The target was a Nudix hydrolase domain-containing protein from the Patescibacteria group.

Target sequence: MQNETSAGGVIVAEKNHELHVLLLKDKNGKWTFPKGLIEIGEKREVTATREISEEVGLKNLKLIAPLAPATYLYRWEGKLKKKTVHYYLFKGKGTELPTPQTEEGILQVRWIPFSEAEKIIGYPQTNKKLLRETMELLLTRHVIPPPRL

Starting nanobody, numbered sequentially: QVQLQESGGGLVMTGGSLRLSCAVSGRTLRKYIVAWFRQAPGKEREFVSGMYYGGSNIYSADSVKDRFTISRDKTKNTVYLQMNSLKPEDTAVYYCAAVSSRDDDGFYNAKSMEYWGQGTQVTVSS

Co-folded model of the target and the binder:
């Protein structure tokens, strides 16, 4: 089984007294997380930070924890191939304005209220799990207050 | 905008070698998957070999993996296909294609490629 490896980030911040998550809109019009290919000699956490800076322009990031990796399986000429994205949870600053990397097909980048994220998130089989794991982790570690209704 | 230009095709005898080039203009390849496809008359385009330009992963179809080698020159934004031990079955139009690495499941699927070159003919004679 051949493996293809990327890293990315789930970035949360308090904005207007409410928990937000940073999402980007990819070229398919789907809301998702920043991620990219791990380059030669690059550690996963470094890739995640670099891709966040490149794709969404955020620099004020504190690494909180790794998240469960997202794994995708597909077939090519009878072979099973595996794609893995190693996601990390970061705390950012809600006052930092994101900037989309439009040259790479990033259409929009926004701080989205966490309460709305599951409703709009694309690729839900993987991304809803990441959102739920994020909320559980934030609550058990007391990093950011829980979202208000 | 990305533009791809293939070169290096031609007529070669069975057992011979050719090197194809794919020059990219308009954008850096760092975040792209670049792949070679080929299309023989009356057949669908088929994957030949591909690579993550910024990474180390190289993939080749089983029919060519011992004879064809994909490589890159980062300073020239160019991807190469070295074709050795050529057979008449390798006769085809060879296409360079590219897709963002965010969408890497498309590097094996012609329908998922974002950019295509115009193609270069390779003819292997007996």
């Amino acid at each position: 089984m051949q493996n293809e490896t990327s890293a990315g980030g789930v970035i949360v911040a308090e904005k207007n007294h409410e928990l937000h998550v940073l999402l980007l809109k990819d070229k398919n019009g789907k809301w998702t997380f920043p991620k990219g290919l791990i380059e030669i000699g690059e550690k996963r956490e470094v890739t995640a930070t670099r891709e966040i800076s490149e794709e969404v322009g955020l620099k004020n990031l504190k690494l909180i924890a790794p998240l469960a990796p997202a794994t995708y399986l597909y077939r090519w000429e009878g072979k099973l191939k595996k794609k893995t994205v190693h996601y990390y949870l970061f705390k950012g600053k809600g006052t930092e304005l994101p900037t989309p990397q439009t040259e790479e097909g990033i259409l929009q980048v926004r701080w989205i209220p966490f309460s709305e994220a599951e409703k709009i998130i694309g690729y839900p089989q993987t991304n809803k799990k990441l959102l739920r794991e994020t909320m559980e982790l934030l609550l058990t570690r007391h990093v950011i207050p829980p979202p208000r209704l | 905008q990305v533009q791809l230009q293939e070169s290096g095709g031609g007529l070669v005898m069975t057992g011979g070698s050719l090197r194809l080039s794919c020059a990219v203009s308009g954008r850096t390849l760092r975040k792209y998957i670049v792949a070679w496809f080929r299309q023989a008359p009356g057949k669908e385009r088929e994957f030949v070999s591909g690579m993550y330009y910024g990474g180390s992963n190289i993939y080749s179809a089983d029919s060519v993996k011992d004879r064809f080698t994909i490589s890159r020159d980062k300073t020239k934004n160019t991807v190469y296909l070295q074709m050795n031990s050529l057979k008449p079955e390798d006769t085809a139009v060879y296409y360079c294609a590219a897709v963002s690495s965010r969408d890497d499941d498309g590097f094996y699927n012609a329908k998922s490629m974002e950019y295509w070159g115009q193609g270069t003919q390779v003819t292997v004679s007996s």

All structures and binding outcomes were computed predictions, not measurements.

The first design carried R30F in CDR1, which lowered predicted affinity. Neither it nor the starting nanobody could be placed reliably on the target, so contacts offered no explanation. The starting sequence remained the template.

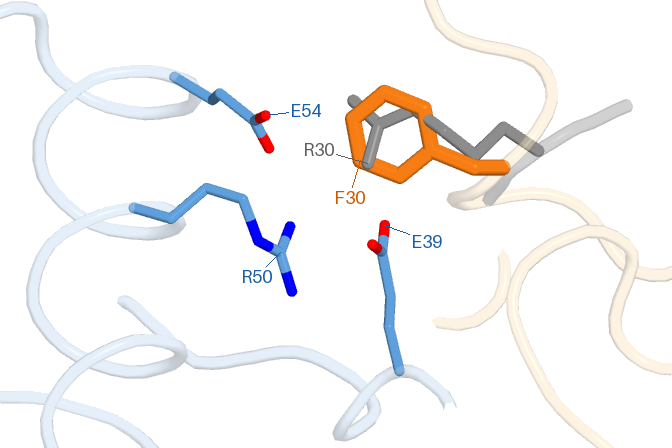
R30F near target E39, R50 and E54, with the old side chain gray, the new one orange and target residues blue. Throughout, dashed lines are the polar contacts of just the one model drawn; the text follows the consensus of the predictions, so the two can differ.

The design bearing D103Y in CDR3 was predicted to stick better than the template, and replaced it. A credible complex appeared, with Y103 lying against target D26 and K27 and hydrogen-bonding to the K27 and G105 backbones. Tyrosine probably suited this loop surface better than an aspartate repelled by D26.

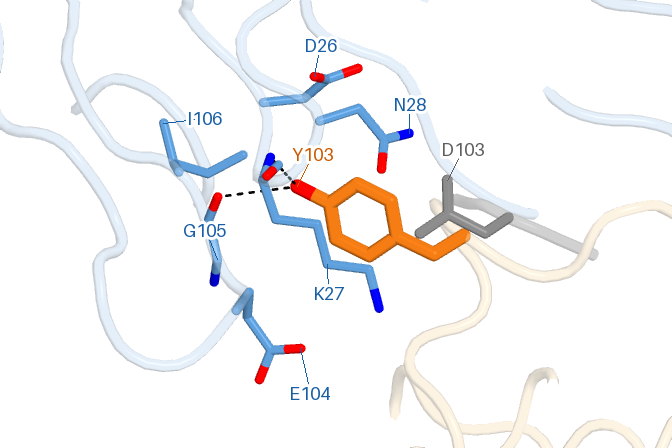
D103Y near target D26, K27 and G105.

With R27A and Y32G in CDR1 and G54S in CDR2, predicted binding was severely impaired. R27 had formed a salt bridge with target E104 and a hydrogen bond to the E103 backbone. Y32 had only brushed those glutamates, and G54 had grazed target E39 and I40. The binding mode became uncertain, perhaps through losing the arginine, though no change was isolated.

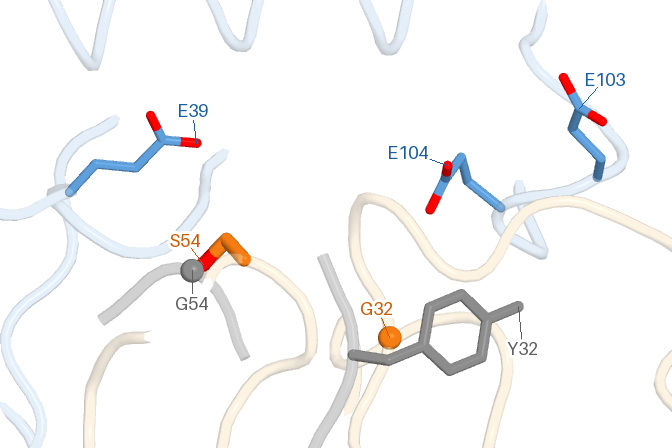
G54S and Y32G near target E39, E103 and E104.

N57F in CDR2, together with Y103F, reduced predicted affinity. N57 had made only marginal contact with target N3 and E4. Phenylalanine kept the ring at binder position 103 but lacked the hydroxyl for hydrogen bonding to the target backbone, which may explain why the complex was no longer well defined. N57F could also have contributed.

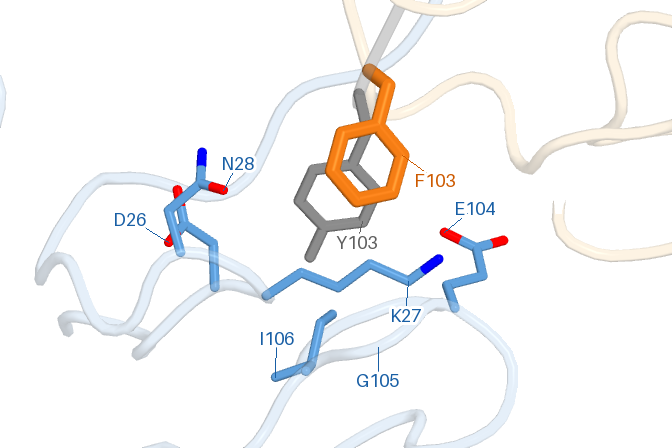
Y103F near target D26, K27 and G105.

A design with Y59S in CDR2 and D105A in CDR3 was expected to bind about as well as the template, which was retained. Y59 had rested against target Q2, E4, W76 and K81 and hydrogen-bonded to E4, whereas S59 made just a hydrogen bond to K81. Binder position 105 had no lasting contact either way. The tyrosine's contacts seemed dispensable here.

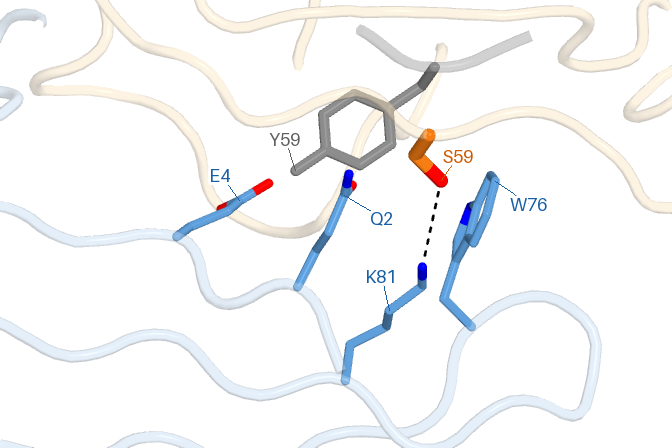
Y59S near target Q2, E4, W76 and K81.

Under R30Y, R102Q and F107L, modelled binding was greatly impaired, and no dependable complex emerged. R30 had formed salt bridges with target E39 and E54. In CDR3, R102 had touched target L24, hydrogen-bonded to the F33 and K35 backbones and paired with E55, while F107 had no consistent partner. Removing two positive charges from this acidic surface was the likeliest cause.

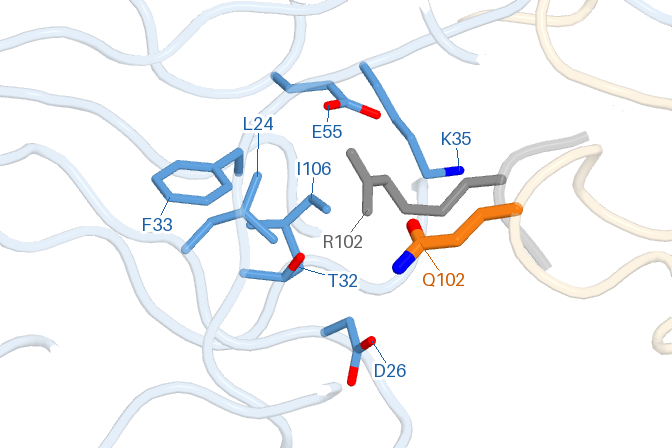
R102Q, laid onto the earlier design's pose, near target L24, F33, K35 and E55.

K31R in CDR1 and S112N in CDR3 raised predicted affinity, and both entered the template. K31 had paired with target E51 and E54 and hydrogen-bonded to Q101. R31 lost that hydrogen bond but kept both salt bridges and added E104, despite the nearby positive charge of target R50. Its broad guanidinium group plausibly bridged more carboxylates. N112 gained a hydrogen bond from its backbone to target K27, where serine had made no stable contact, so either change could have helped.

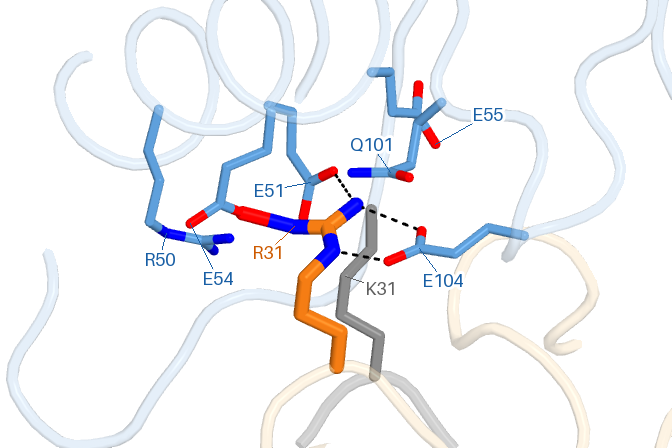
K31R near target R50, E51, E54, Q101 and E104.

The design carrying R31N alone was predicted to stick less well than the template, and its placement was unreliable. Short, neutral asparagine could not replace the salt bridges to target E51, E54 and E104, suggesting that this site wanted a long, positive side chain.

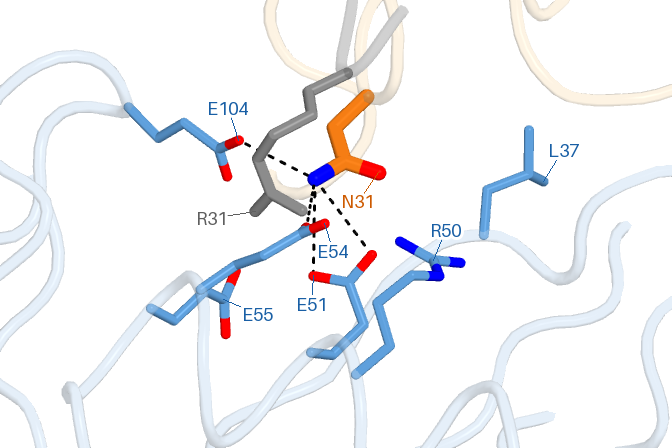
R31N near target E51, E54 and E104.

With S100G and D104W, both in CDR3, computed binding was impaired. Glycine gave up the serine's hydrogen bond and close contact with target E104. Binder D104 had hydrogen-bonded to target S6, touched L37 and paired with K83, while W104 only leaned on E4. Relieving the aspartate's likely repulsion from E4 apparently did not repay the combined losses.

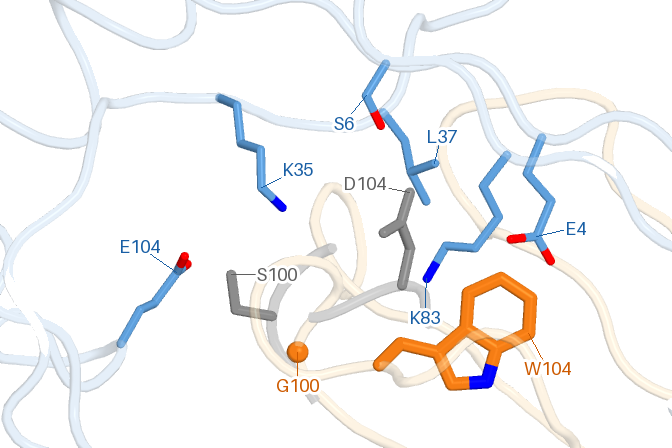
D104W and S100G near target E4, S6, K83 and E104.

G55H in CDR2 left predicted affinity essentially unchanged and was not kept. Glycine had skimmed target I38, E39 and I40, whereas histidine settled against L37 and I40. Binder N57 and Y59 gained hydrogen bonds to target E4, but binder I33 and S101 lost contact with L37, so gains and losses may have cancelled.

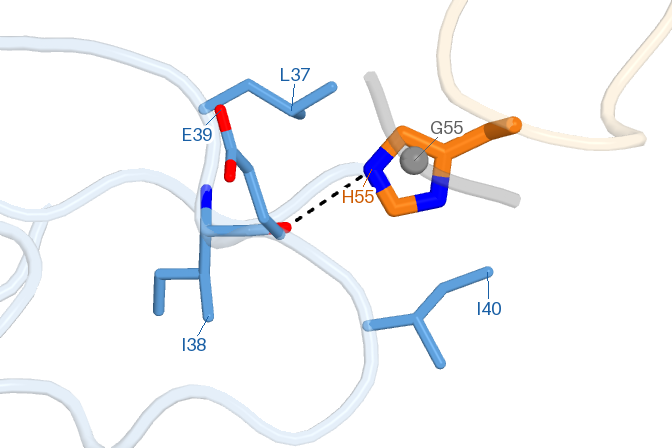
G55H near target L37, I38, E39 and I40.

A design combining R31Y with Y108T in CDR3 was expected to bind far worse than the template, and had no trustworthy placement. Tyrosine could not supply the charge that R31 had offered target E51, E54 and E104. Threonine removed a ring that had nestled against target Y74 and W76. Both losses may have mattered.

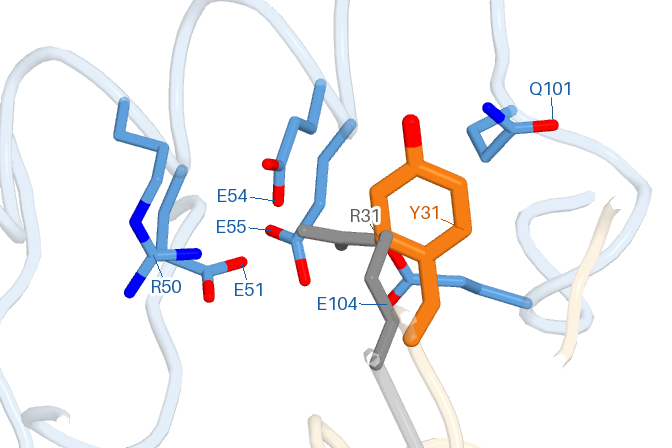
R31Y near target E51, E54 and E104.

Under R31Y, N57Y and the CDR3 change E114R, predicted binding was heavily impaired, again without a settled complex. Besides losing the R31 salt bridges, this design put a positive charge where E114 had paired with target K27. N57 had scarcely reached target N3 and E4. The result fitted a need for positive charge at binder position 31, without isolating it.

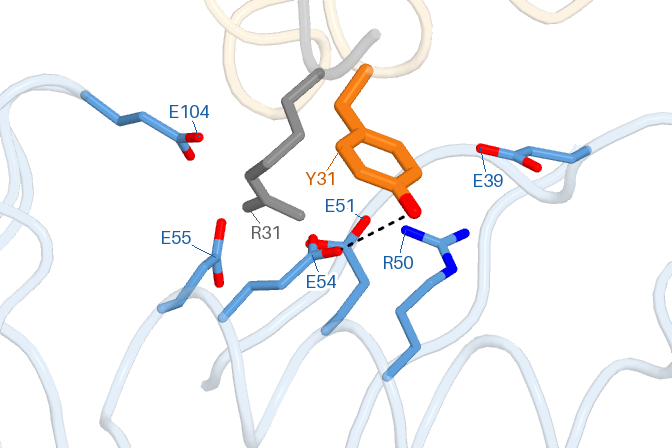
R31Y near target E51, E54, E55 and E104.

T28R in CDR1 increased predicted affinity and was carried forward. Threonine had made no persistent contact, but arginine lay along target E54 and formed salt bridges with it and E104. Extra reach and charge probably let CDR1 engage more of the acidic patch, outweighing losses elsewhere, such as the salt bridge from binder D62 to target K79.

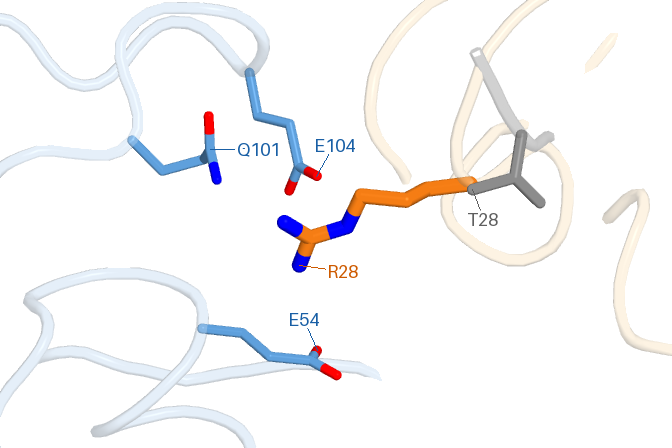
T28R near target E54, Q101 and E104.

The design bearing Y103Q and Y108M was predicted to stick much worse than the template, and its position on the target became doubtful. Y103 had fitted against target D26, K27 and G105, and Y108 against Y74 and W76, with a hydrogen bond to the R75 backbone. Flexible side chains apparently could not stand in for both rings at once.

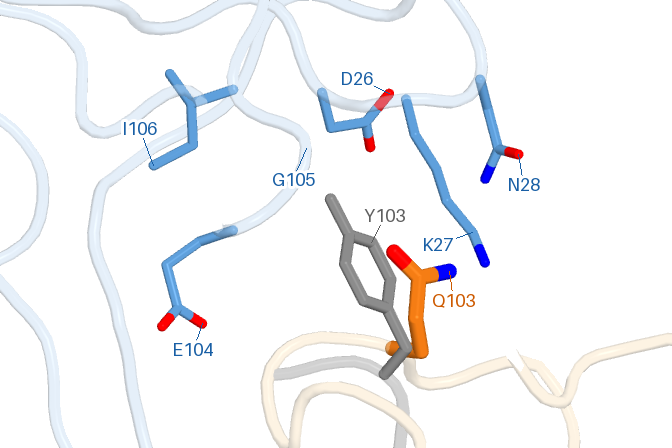
Y103Q near target D26, K27 and G105.

With Y52R and I58T in CDR2, modelled binding improved, and this design became the template. R52 kept the tyrosine's contacts with target E4 and L37, adding a salt bridge to E4 and a hydrogen bond to the I38 backbone. Binder position 58 had no regular partner before or after, making arginine the likelier contributor. Binder E114 lost its salt bridge to target K27.

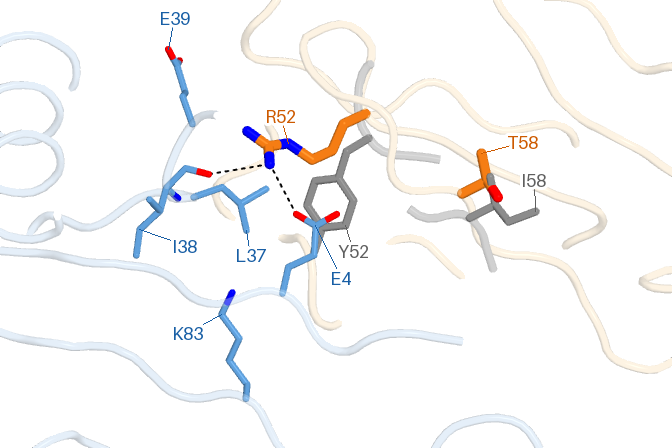
Y52R and I58T near target E4, L37 and I38.

F107M, K111S and E114L, all in CDR3, raised predicted affinity and were kept. E114 had been left touching target E104, a like charge, whereas L114 fitted against K27, E104 and G105. M107 and S111 lightly touched target W76 and K27, respectively, where their predecessors had no steady partners. Binder D105 also gained a hydrogen bond to target Y72. Trading repulsion for packing at binder position 114 was a plausible, unisolated cause.

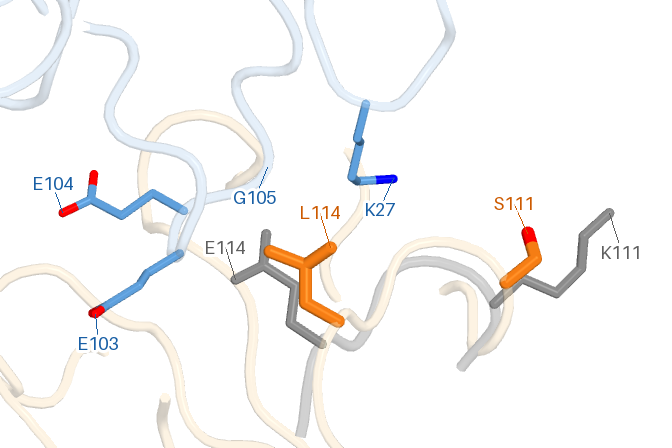
E114L and K111S near target K27, E103, E104 and G105.

This design was the best overall, with a confidently modelled interface and far better predicted binding than the start. It carried T28R, K31R, Y52R, I58T, D103Y, F107M, K111S, S112N and E114L.

Final sequence: QVQLQESGGGLVMTGGSLRLSCAVSGRRLRRYIVAWFRQAPGKEREFVSGMRYGGSNTYSADSVKDRFTISRDKTKNTVYLQMNSLKPEDTAVYYCAAVSSRYDDGMYNASNMLYWGQGTQVTVSS

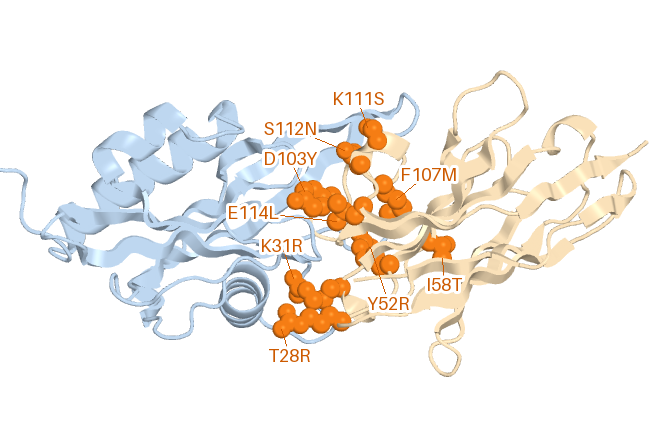
The final complex, with the target pale blue, the binder pale orange and side chains differing from the start as orange spheres.

The predictions favored long, positive side chains facing the target's glutamates: binder R27, R28, R30 and R31 around E39, E51, E54, E103 and E104, R52 at E4, and R102 at E55. They also favored binder Y103 against target D26, K27 and G105, and Y108 beside R75 and W76. Support for R28, R31 and Y103 came from single changes, while the rest relied on combinations.

In supporting roles, the models favored an acidic binder residue at 104 for target K83, a small polar one at 100 beside target E104, and leucine at 114 against the same glutamate and K27. Binder positions 55, 59 and 105 tolerated the substitutions tried. The changes to avoid were neutralizing the interface arginines, especially R31, and replacing binder Y103 or Y108.